Substitutions in a minibinder against a Pedobacter histidine phosphatase family protein

The target is a histidine phosphatase family protein from Pedobacter, or possibly one domain of it.

Target sequence: MKKLLFFLGCFLVLQQAFAQHSTTVYIVRHAEKQTQDKKNQDPSLNELGKQRAEDLKTYLAKEKIGHIFTTPYKRNQETAAPLAKHLDLGIEFYEAHDTAFLAKRVKQELVGKRILVVGHSNTVIKIAEALGAKLSLKELQEEDYDFIIQLKIKGDKVKSQIKHFGKVHHSSSI

Starting binder sequence: MSPDDMRELYKLLFQYVKENKVKVGKFGGAYDSPDEAYQQFQNELALTQEVLANAKLTKKQRRLTKQRIKEVKAELERLSQ

Here is the predicted structure of the unmutated complex.
């Protein structure tokens, strides 16, 4: 009797640890960038992009974001800056080629946290998949600026939703 | 190339840039268009060839660097049309 109750108690504690810790990740592309100087390989946001960065802040203001990751590009940092300032958070950098390492860090070190990741059109879906999402999209198009991917991660299970924020700006193929 | 090998290669490239104060454009796989991808692969190719020619490399680092040069050349060829 006592040994059976002890084993059930340990099992319940382990199940509660998994069930109670959900990691939430929001993934967006950087907002609209300046395009007038083709030689500029690190352009800042244009006026539409500045408004989209403010809209991102508004969208996430009450989501209890505790960590913000961007690549070192100006447009990525500027996309996150209004929310980062609003929450008094620093921006943490990751390298675009290293999405597997970012995903490992999120899943191992940031369990139970709520996270924003700002990526690029060619990386946003890859980041989501590295975190365990199964999405029909393979990458965002050059014209896709208003997607926000929400992941909820509990142990090995991942739920994903694709939503939009701010002014409509995406290709007609969705 | 495996994710671990790619990580090792890029650490080598970024360290070389830092230590030798190399002037190089953006590289590292973050792009929004085929034109930007092409420019980044050109930057990476030039840097990786410079590293192969001038850096002290372990046997593994030399192999990874040579492999990356071949991969980037293939990407540039694909993107050129």
């Amino acid at each position: 009797m006592k040994k059976l109750l002890f084993f059930l108690g340990c099992f319940l504690v382990l199940q509660q640890a998994f069930a109670q810790h959900s990691t939430t990740v929001y993934i967006v592309r950087h907002a609209e960038k300046q395009t007038q100087d083709k030689k500029n390989q690190d352009p800042s946001l244009n006026e539409l992009g500045k408004q989209r960065a403010e809209d991102l802040k508004t969208y996430l203001a009450k989501e209890k974001i505790g960590h913000i990751f961007t690549t070192p590009y100006k447009r990525n940092q500027e996309t996150a800056a209004p929310l980062a300032k609003h929450l008094d958070l620093g921006i943490e950098f990751y390298e675009a080629h290293d999405t597997a390492f970012l995903a490992k860090r999120v899943k191992q070190e940031l369990v139970g946290k709520r996270i924003l990741v700002v990526g690029h059109s060619n990386t946003v879906i890859k980041i989501a998949e590295a975190l365990g999402a199964k999405l029909s999209l393979k990458e965002l198009q050059e014209e896709d600026y208003d997607f926000i991917i929400q992941l909820k991660i509990k142990g090995d299970k991942v739920k994903s939703q694709i939503k939009h924020f701010g002014k409509v700006h995406h290709s007609s193929s969705i | 190339m495996s994710p671990d090998d790619m990580r090792e290669l890029y650490k080598l490239l970024f360290q070389y840039v830092k230590e030798n104060k190399v002037k190089v454009g953006k590289f590292g796989g973050a792009y929004d268009s085929p034109d930007e991808a092409y420019q980044q692969f050109q930057n990476e190719l030039a840097l990786t060839q410079e590293v192969l020619a001038n850096a002290k490399l372990t046997k593994k680092q030399r192999r990874l660097t040579k492999q990356r040069i071949k991969e980037v050349k293939a990407e540039l060829e694909r993107l050129s049309q």

All structures and binding effects described here are computed predictions, and none has been measured.

What does Y31T/Q40M do to the starting binder? It ranks far worse, with no reliable binding pose. Before the change, the binder's loop residue Y31 lies against target N122 and hydrogen-bonds through its backbone to S121 and N122, while Q40 in helix 2 hydrogen-bonds to target Y73. Threonine offers less surface and methionine bonds poorly, so either could be responsible.

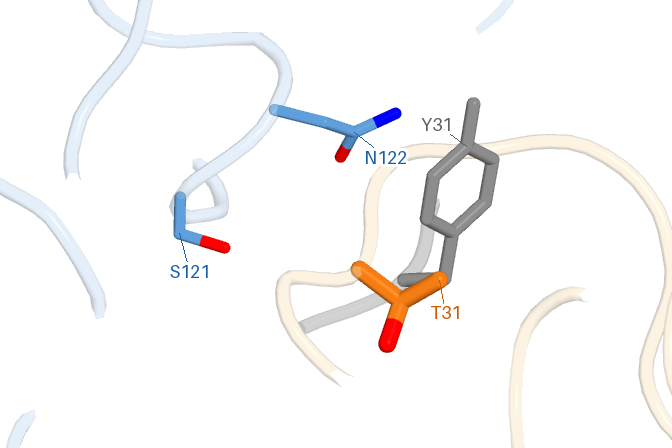
Y31T overlaid on the earlier pose near S121 and N122, with the old side chain gray, the new one orange and target residues blue. The close-ups each come from a single predicted structure, whose polar contacts are dashed; the discussion ignores those that don't recur across predictions.

How does A30E/E36L compare with the start? It also ranks far worse and cannot be placed with confidence. The binder's loop residue A30 nestles against target Y73 and H120, where glutamate may be too large. Leucine in helix 2 cannot keep E36's salt bridge to target K33.

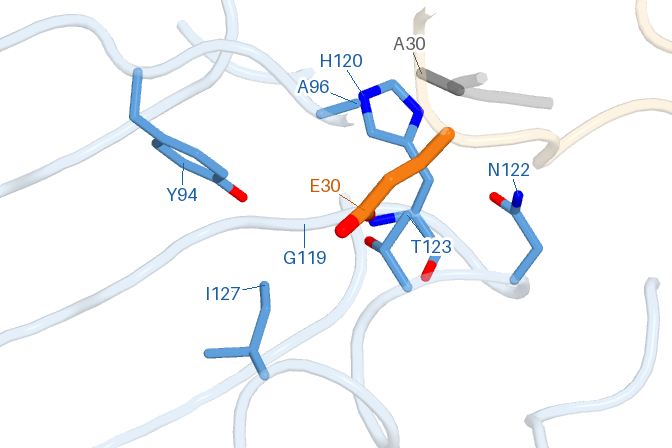
A30E overlaid on the earlier pose, with target Y94, A96, H120, N122 and T123.

What about Y10T/G25Q? The result is a far worse ranking and an uncertain pose. Binder Y10, in helix 1, rests on target H97, which threonine may be too short to reach. The loop residue G25 only grazes target Q41, though its flexibility could matter.

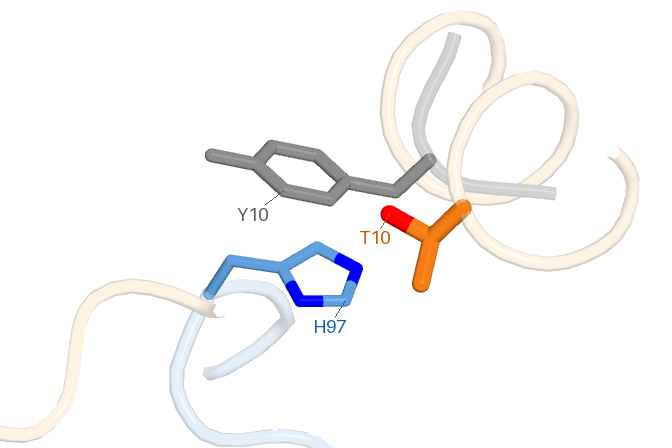
Y10T beside target H97.

How does Y10H fare alone? It ranks far worse than the start, without a dependable pose. Histidine keeps a ring but is smaller and more polar, and may cover target H97 less well in this setting.

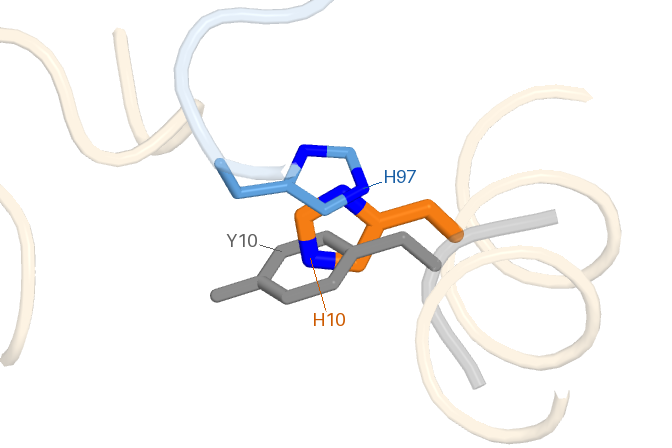
Y10H beside target H97.

What follows from M6Q/L47I? This design ranks better and becomes the current lead. Binder M6, in helix 1, has no lasting target contact, whereas the amide of Q6 hydrogen-bonds to the backbone of target H97. Position 47, in helix 2, makes no consistent contact before or after. The new bond is a plausible cause, but neither substitution is tested alone.

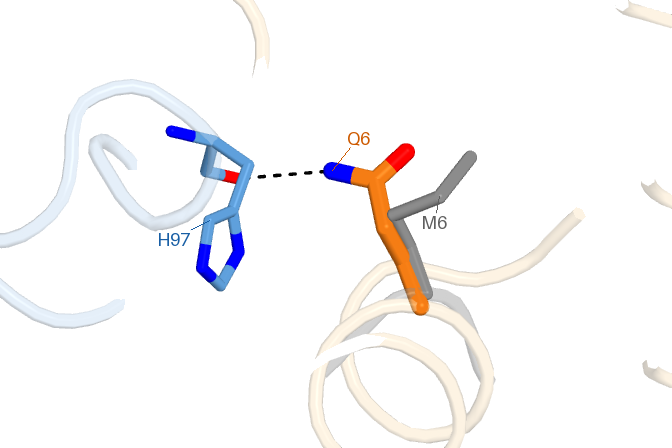
M6Q beside target H97.

With those carried forward, how does D32H/Q40W do? It ranks far worse, and no trustworthy pose emerges. The binder's loop residue D32 forms salt bridges with target R29, K33 and R75 and hydrogen bonds with H30 and S121. Histidine lacks the negative charge that suits this basic pocket, while bulky tryptophan may disrupt position 40's bond to target Y73.

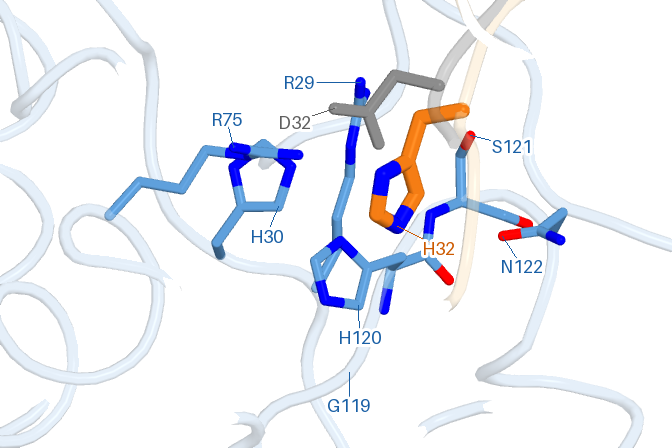
D32H overlaid on the earlier pose, with target R29, H30, R75, H120 and S121.

What does Y10H do when added to the current lead? The design ranks far worse, though this time it has a pose. Binder H10 still lies against target H97, but Q6 loses its hydrogen bond to that residue's backbone, which may account for some of the drop.

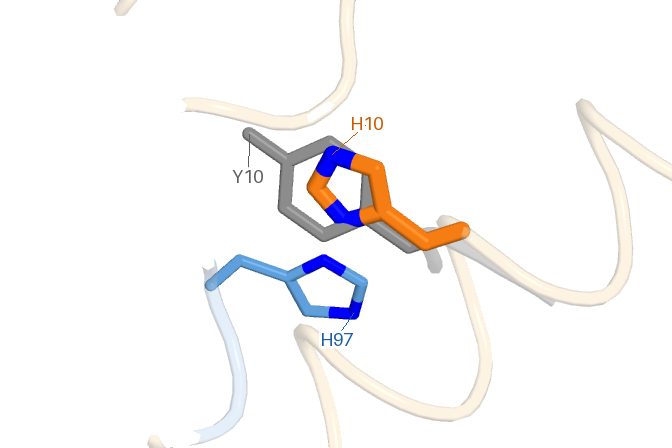
Y10H and target H97.

And Y10H/A30G/T48A? The combination ranks better and is the new current lead. Binder H10 now hydrogen-bonds to target H97 as well as touching it. G30 trades alanine's packing for a backbone hydrogen bond to target Y73, and K26 gains a bond to the backbone of target P72. Q6 rests on H97 instead of bonding to it, and position 48 in helix 2 still has no stable contact.

Since Y10H alone ranks far worse, the improvement needs A30G, T48A or both. Glycine may let the loop settle more closely, but its effect is not isolated.

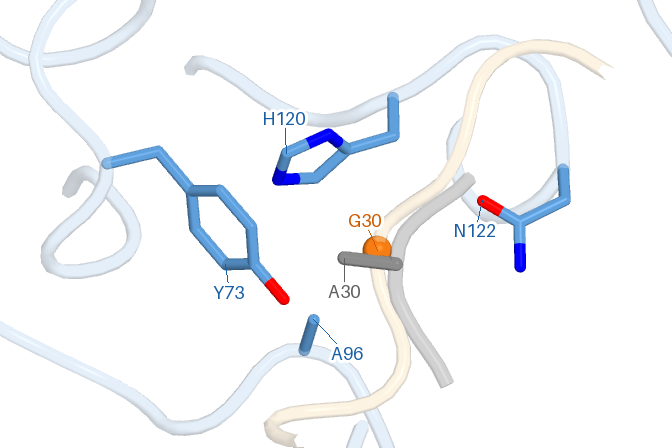
A30G among target Y73, A96, H120 and N122.

What is the effect of F14L in helix 1? It ranks better, so it joins the current lead. Binder F14 presses against target E95, whereas leucine hardly reaches it. H10 now contacts E95 and moves its hydrogen bond there from target H97. The smaller side chain may free this acidic residue for a better-suited polar partner.

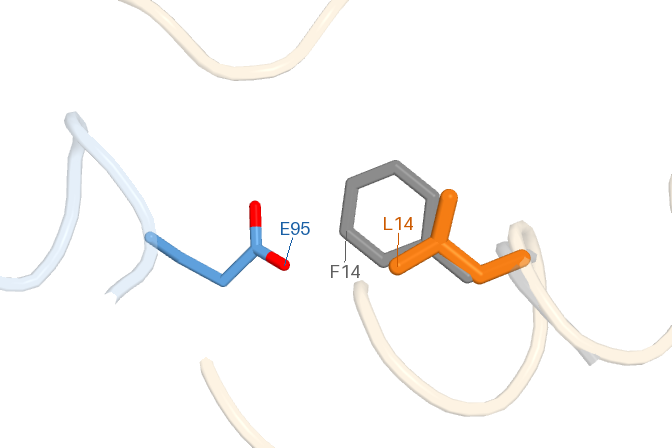
F14L beside target E95.

How does the binder respond to Y31L? Its ranking is far worse, and the pose shifts. Y31's contacts with target S121 and N122 give way to leucine lying against target P72, F93, Y94 and E95. Binder Q6 loses target H97, and R7 loses D98 and F101. The tyrosine seems to help keep the whole binder in register.

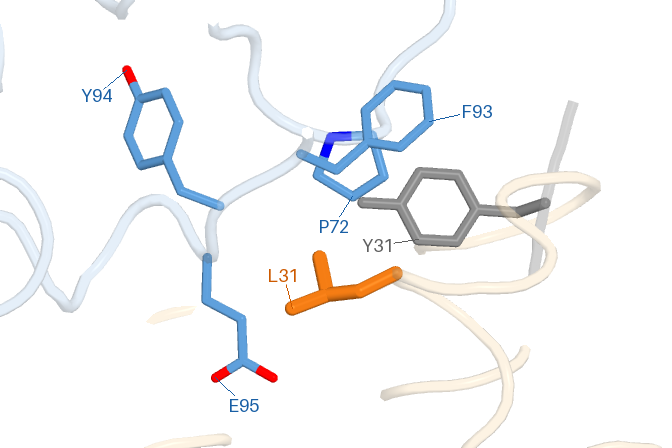
Y31L with the old binder overlaid on the new pose, near target P72, F93, Y94 and E95.

Where does R7Y in helix 1 stand? It ranks worse. Tyrosine touches target D98 and F101 but cannot make arginine's salt bridge to D98, and binder H10 loses its bond to target E95. New contacts from binder P3 to target A100 and from D4 to target K104 apparently do not compensate.

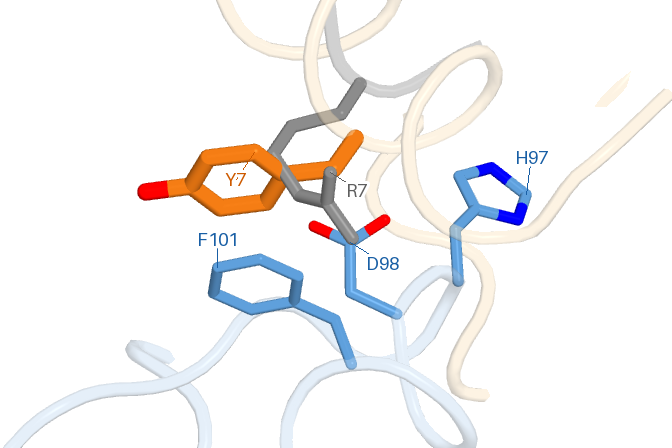
R7Y with target H97, D98 and F101.

What happens with D32K/S33R in the loop? The design ranks far worse and has no credible pose. Lysine brings a positive charge toward target R29, K33 and R75, probably turning attraction into repulsion. Binder S33 only brushes target E142, and arginine adds further positive charge beside the pocket.

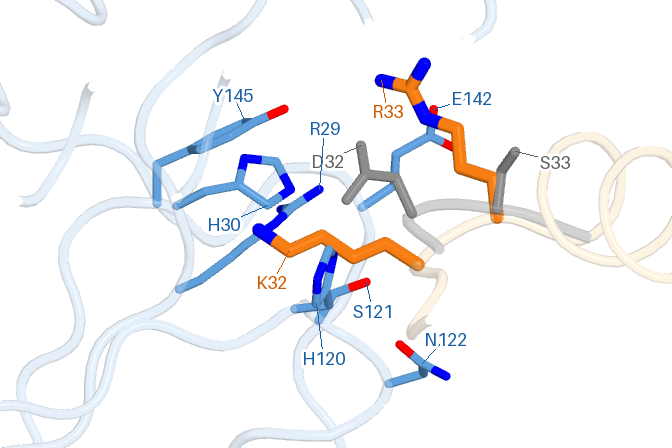
D32K/S33R overlaid on the earlier pose, with target R29, H30, H120 and E142.

How does G25A/K26M/E36S compare? It ranks far worse, leaving the pose unresolved. Methionine cannot reproduce binder K26's salt bridge to target D42 or its bond to the P72 backbone. Serine gives up E36's salt bridges to target K33 and R75, and alanine may stiffen the loop at position 25. Their separate costs are unknown.

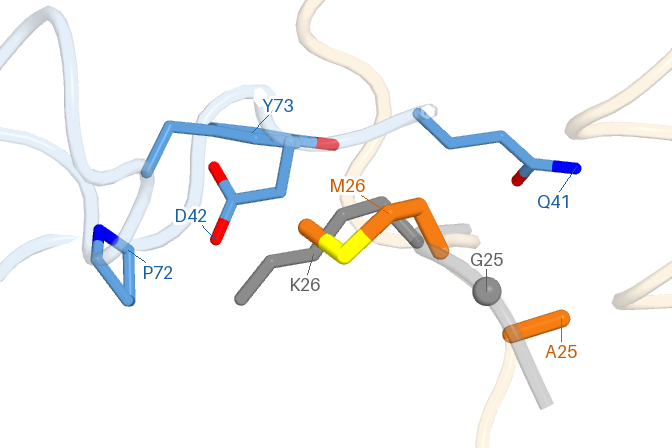
K26M and G25A near target Q41, D42, P72 and Y73.

What comes of R7T/G28I/G30I? A far worse ranking follows, with no reliable pose. Binder G28 and G30 hydrogen-bond through their backbones to target Y73, and G28 also pairs with the H97 backbone. Branched isoleucines probably obstruct such a close approach, while threonine forfeits R7's salt bridge to target D98.

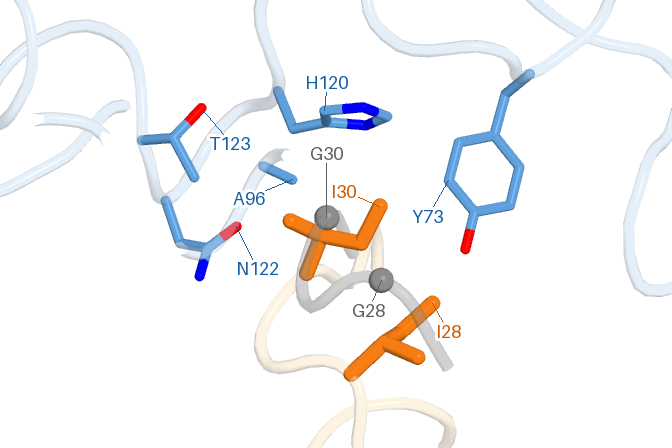
G30I and G28I among target Y73, A96, H120, N122 and T123.

What about G29F/G30L/E36Y? This design ranks far worse and cannot be positioned confidently. The backbone of binder G29 bonds to target Y73 and N122, so large side chains here and at position 30 may crowd the loop out. Tyrosine also removes E36's charge opposite target K33 and R75.

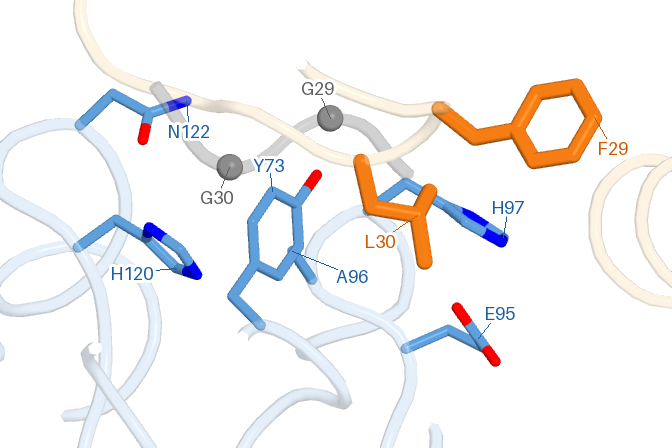
G29F and G30L overlaid on the earlier pose, with target Y73, E95, H97, H120 and N122.

How does K26R in the loop fare? It ranks far worse. Arginine keeps the salt bridge to target D42 and the contact with Y73, but the bond to target P72 disappears and a backbone bond to Q41 appears. Binder G29 loses its bond to Y73, and Q40 no longer lies against that ring. The bulkier tip may unsettle the loop, though these changes only partly explain so large a drop.

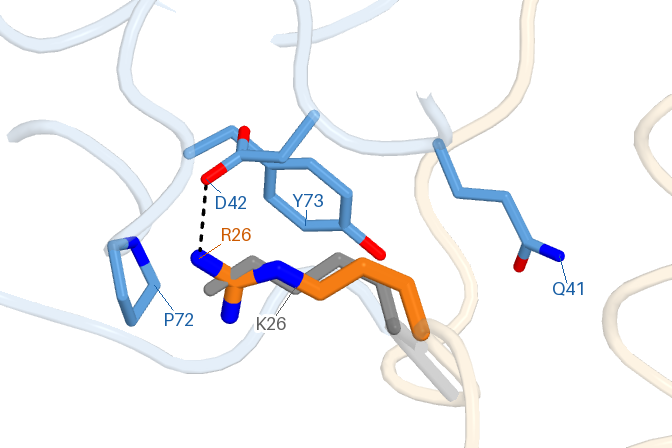
K26R with target Q41, D42, P72 and Y73.

What does D32W do? The binder ranks far worse, with no dependable pose. A large neutral ring can neither pair with target R29, K33 and R75 nor easily fit the space aspartate occupies. This single substitution shows that a change at position 32 is enough to undo the predicted binding.

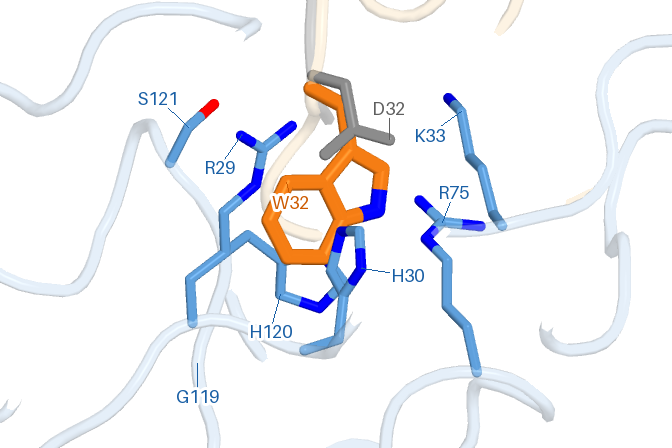
D32W overlaid on the earlier pose, with target R29, H30, K33, R75 and H120.

And G28F/D32Q? The pair ranks far worse, and its placement is uncertain. Glutamine can hydrogen-bond but has no charge for the target's basic pocket, while phenylalanine may block binder position 28 from approaching the H97 backbone. Either could suffice.

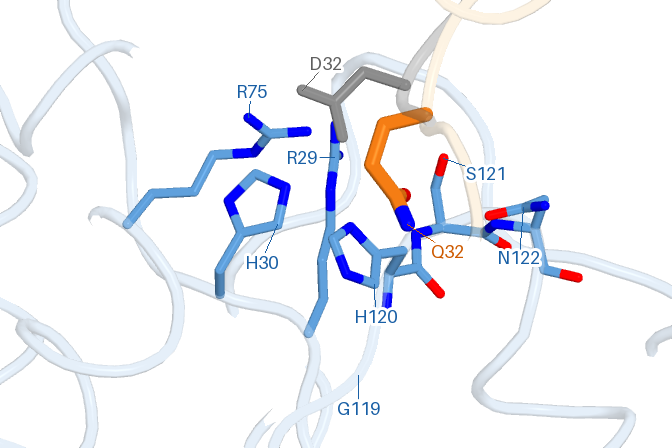
D32Q overlaid on the earlier pose, with target R29, H30, R75, H120 and S121.

The best design overall carries M6Q/Y10H/F14L/A30G/L47I/T48A. It ranks far better than the start, and its interface is predicted with confidence.

Final binder sequence: MSPDDQRELHKLLLQYVKENKVKVGKFGGGYDSPDEAYQQFQNELAIAQEVLANAKLTKKQRRLTKQRIKEVKAELERLSQ

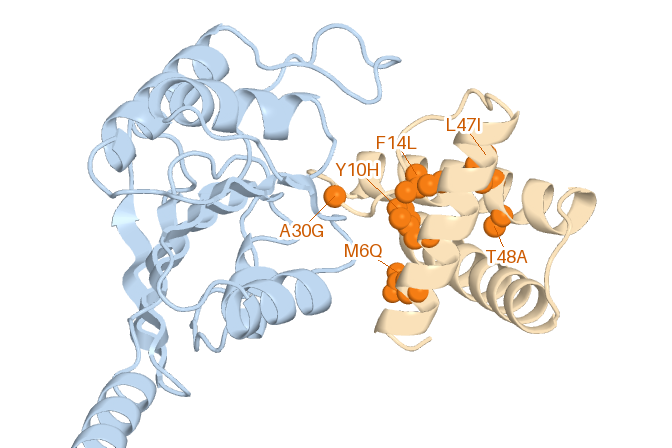
The final complex, with the target pale blue, the binder pale orange and side chains that differ from the start as orange spheres.

The predictions favor a binder whose loop fits closely into the target's basic pocket. Binder D32 supplies a compact negative charge for target R29, K33 and R75, supported by E36. Glycines at 28 to 30 let the backbone bond to target Y73, H97 and N122, with Y31 against N122 and lysine at 26 reaching D42 and P72. In helix 2, Q40 bonds to target Y73 and N43 to Q41.

In helix 1, the predictions favor R7 against target D98 and F101, Q6 beside H97, and leucine over phenylalanine at 14. H10 suits target E95 and H97, but appears in better-ranked designs only alongside G30 and A48. They disfavor losing the charge at 32 or 7, and replacing K26 with arginine or Y31 with leucine. Bulk at 28 to 30 and neutral residues at 36 also look unfavorable, although that evidence comes only from combined substitutions.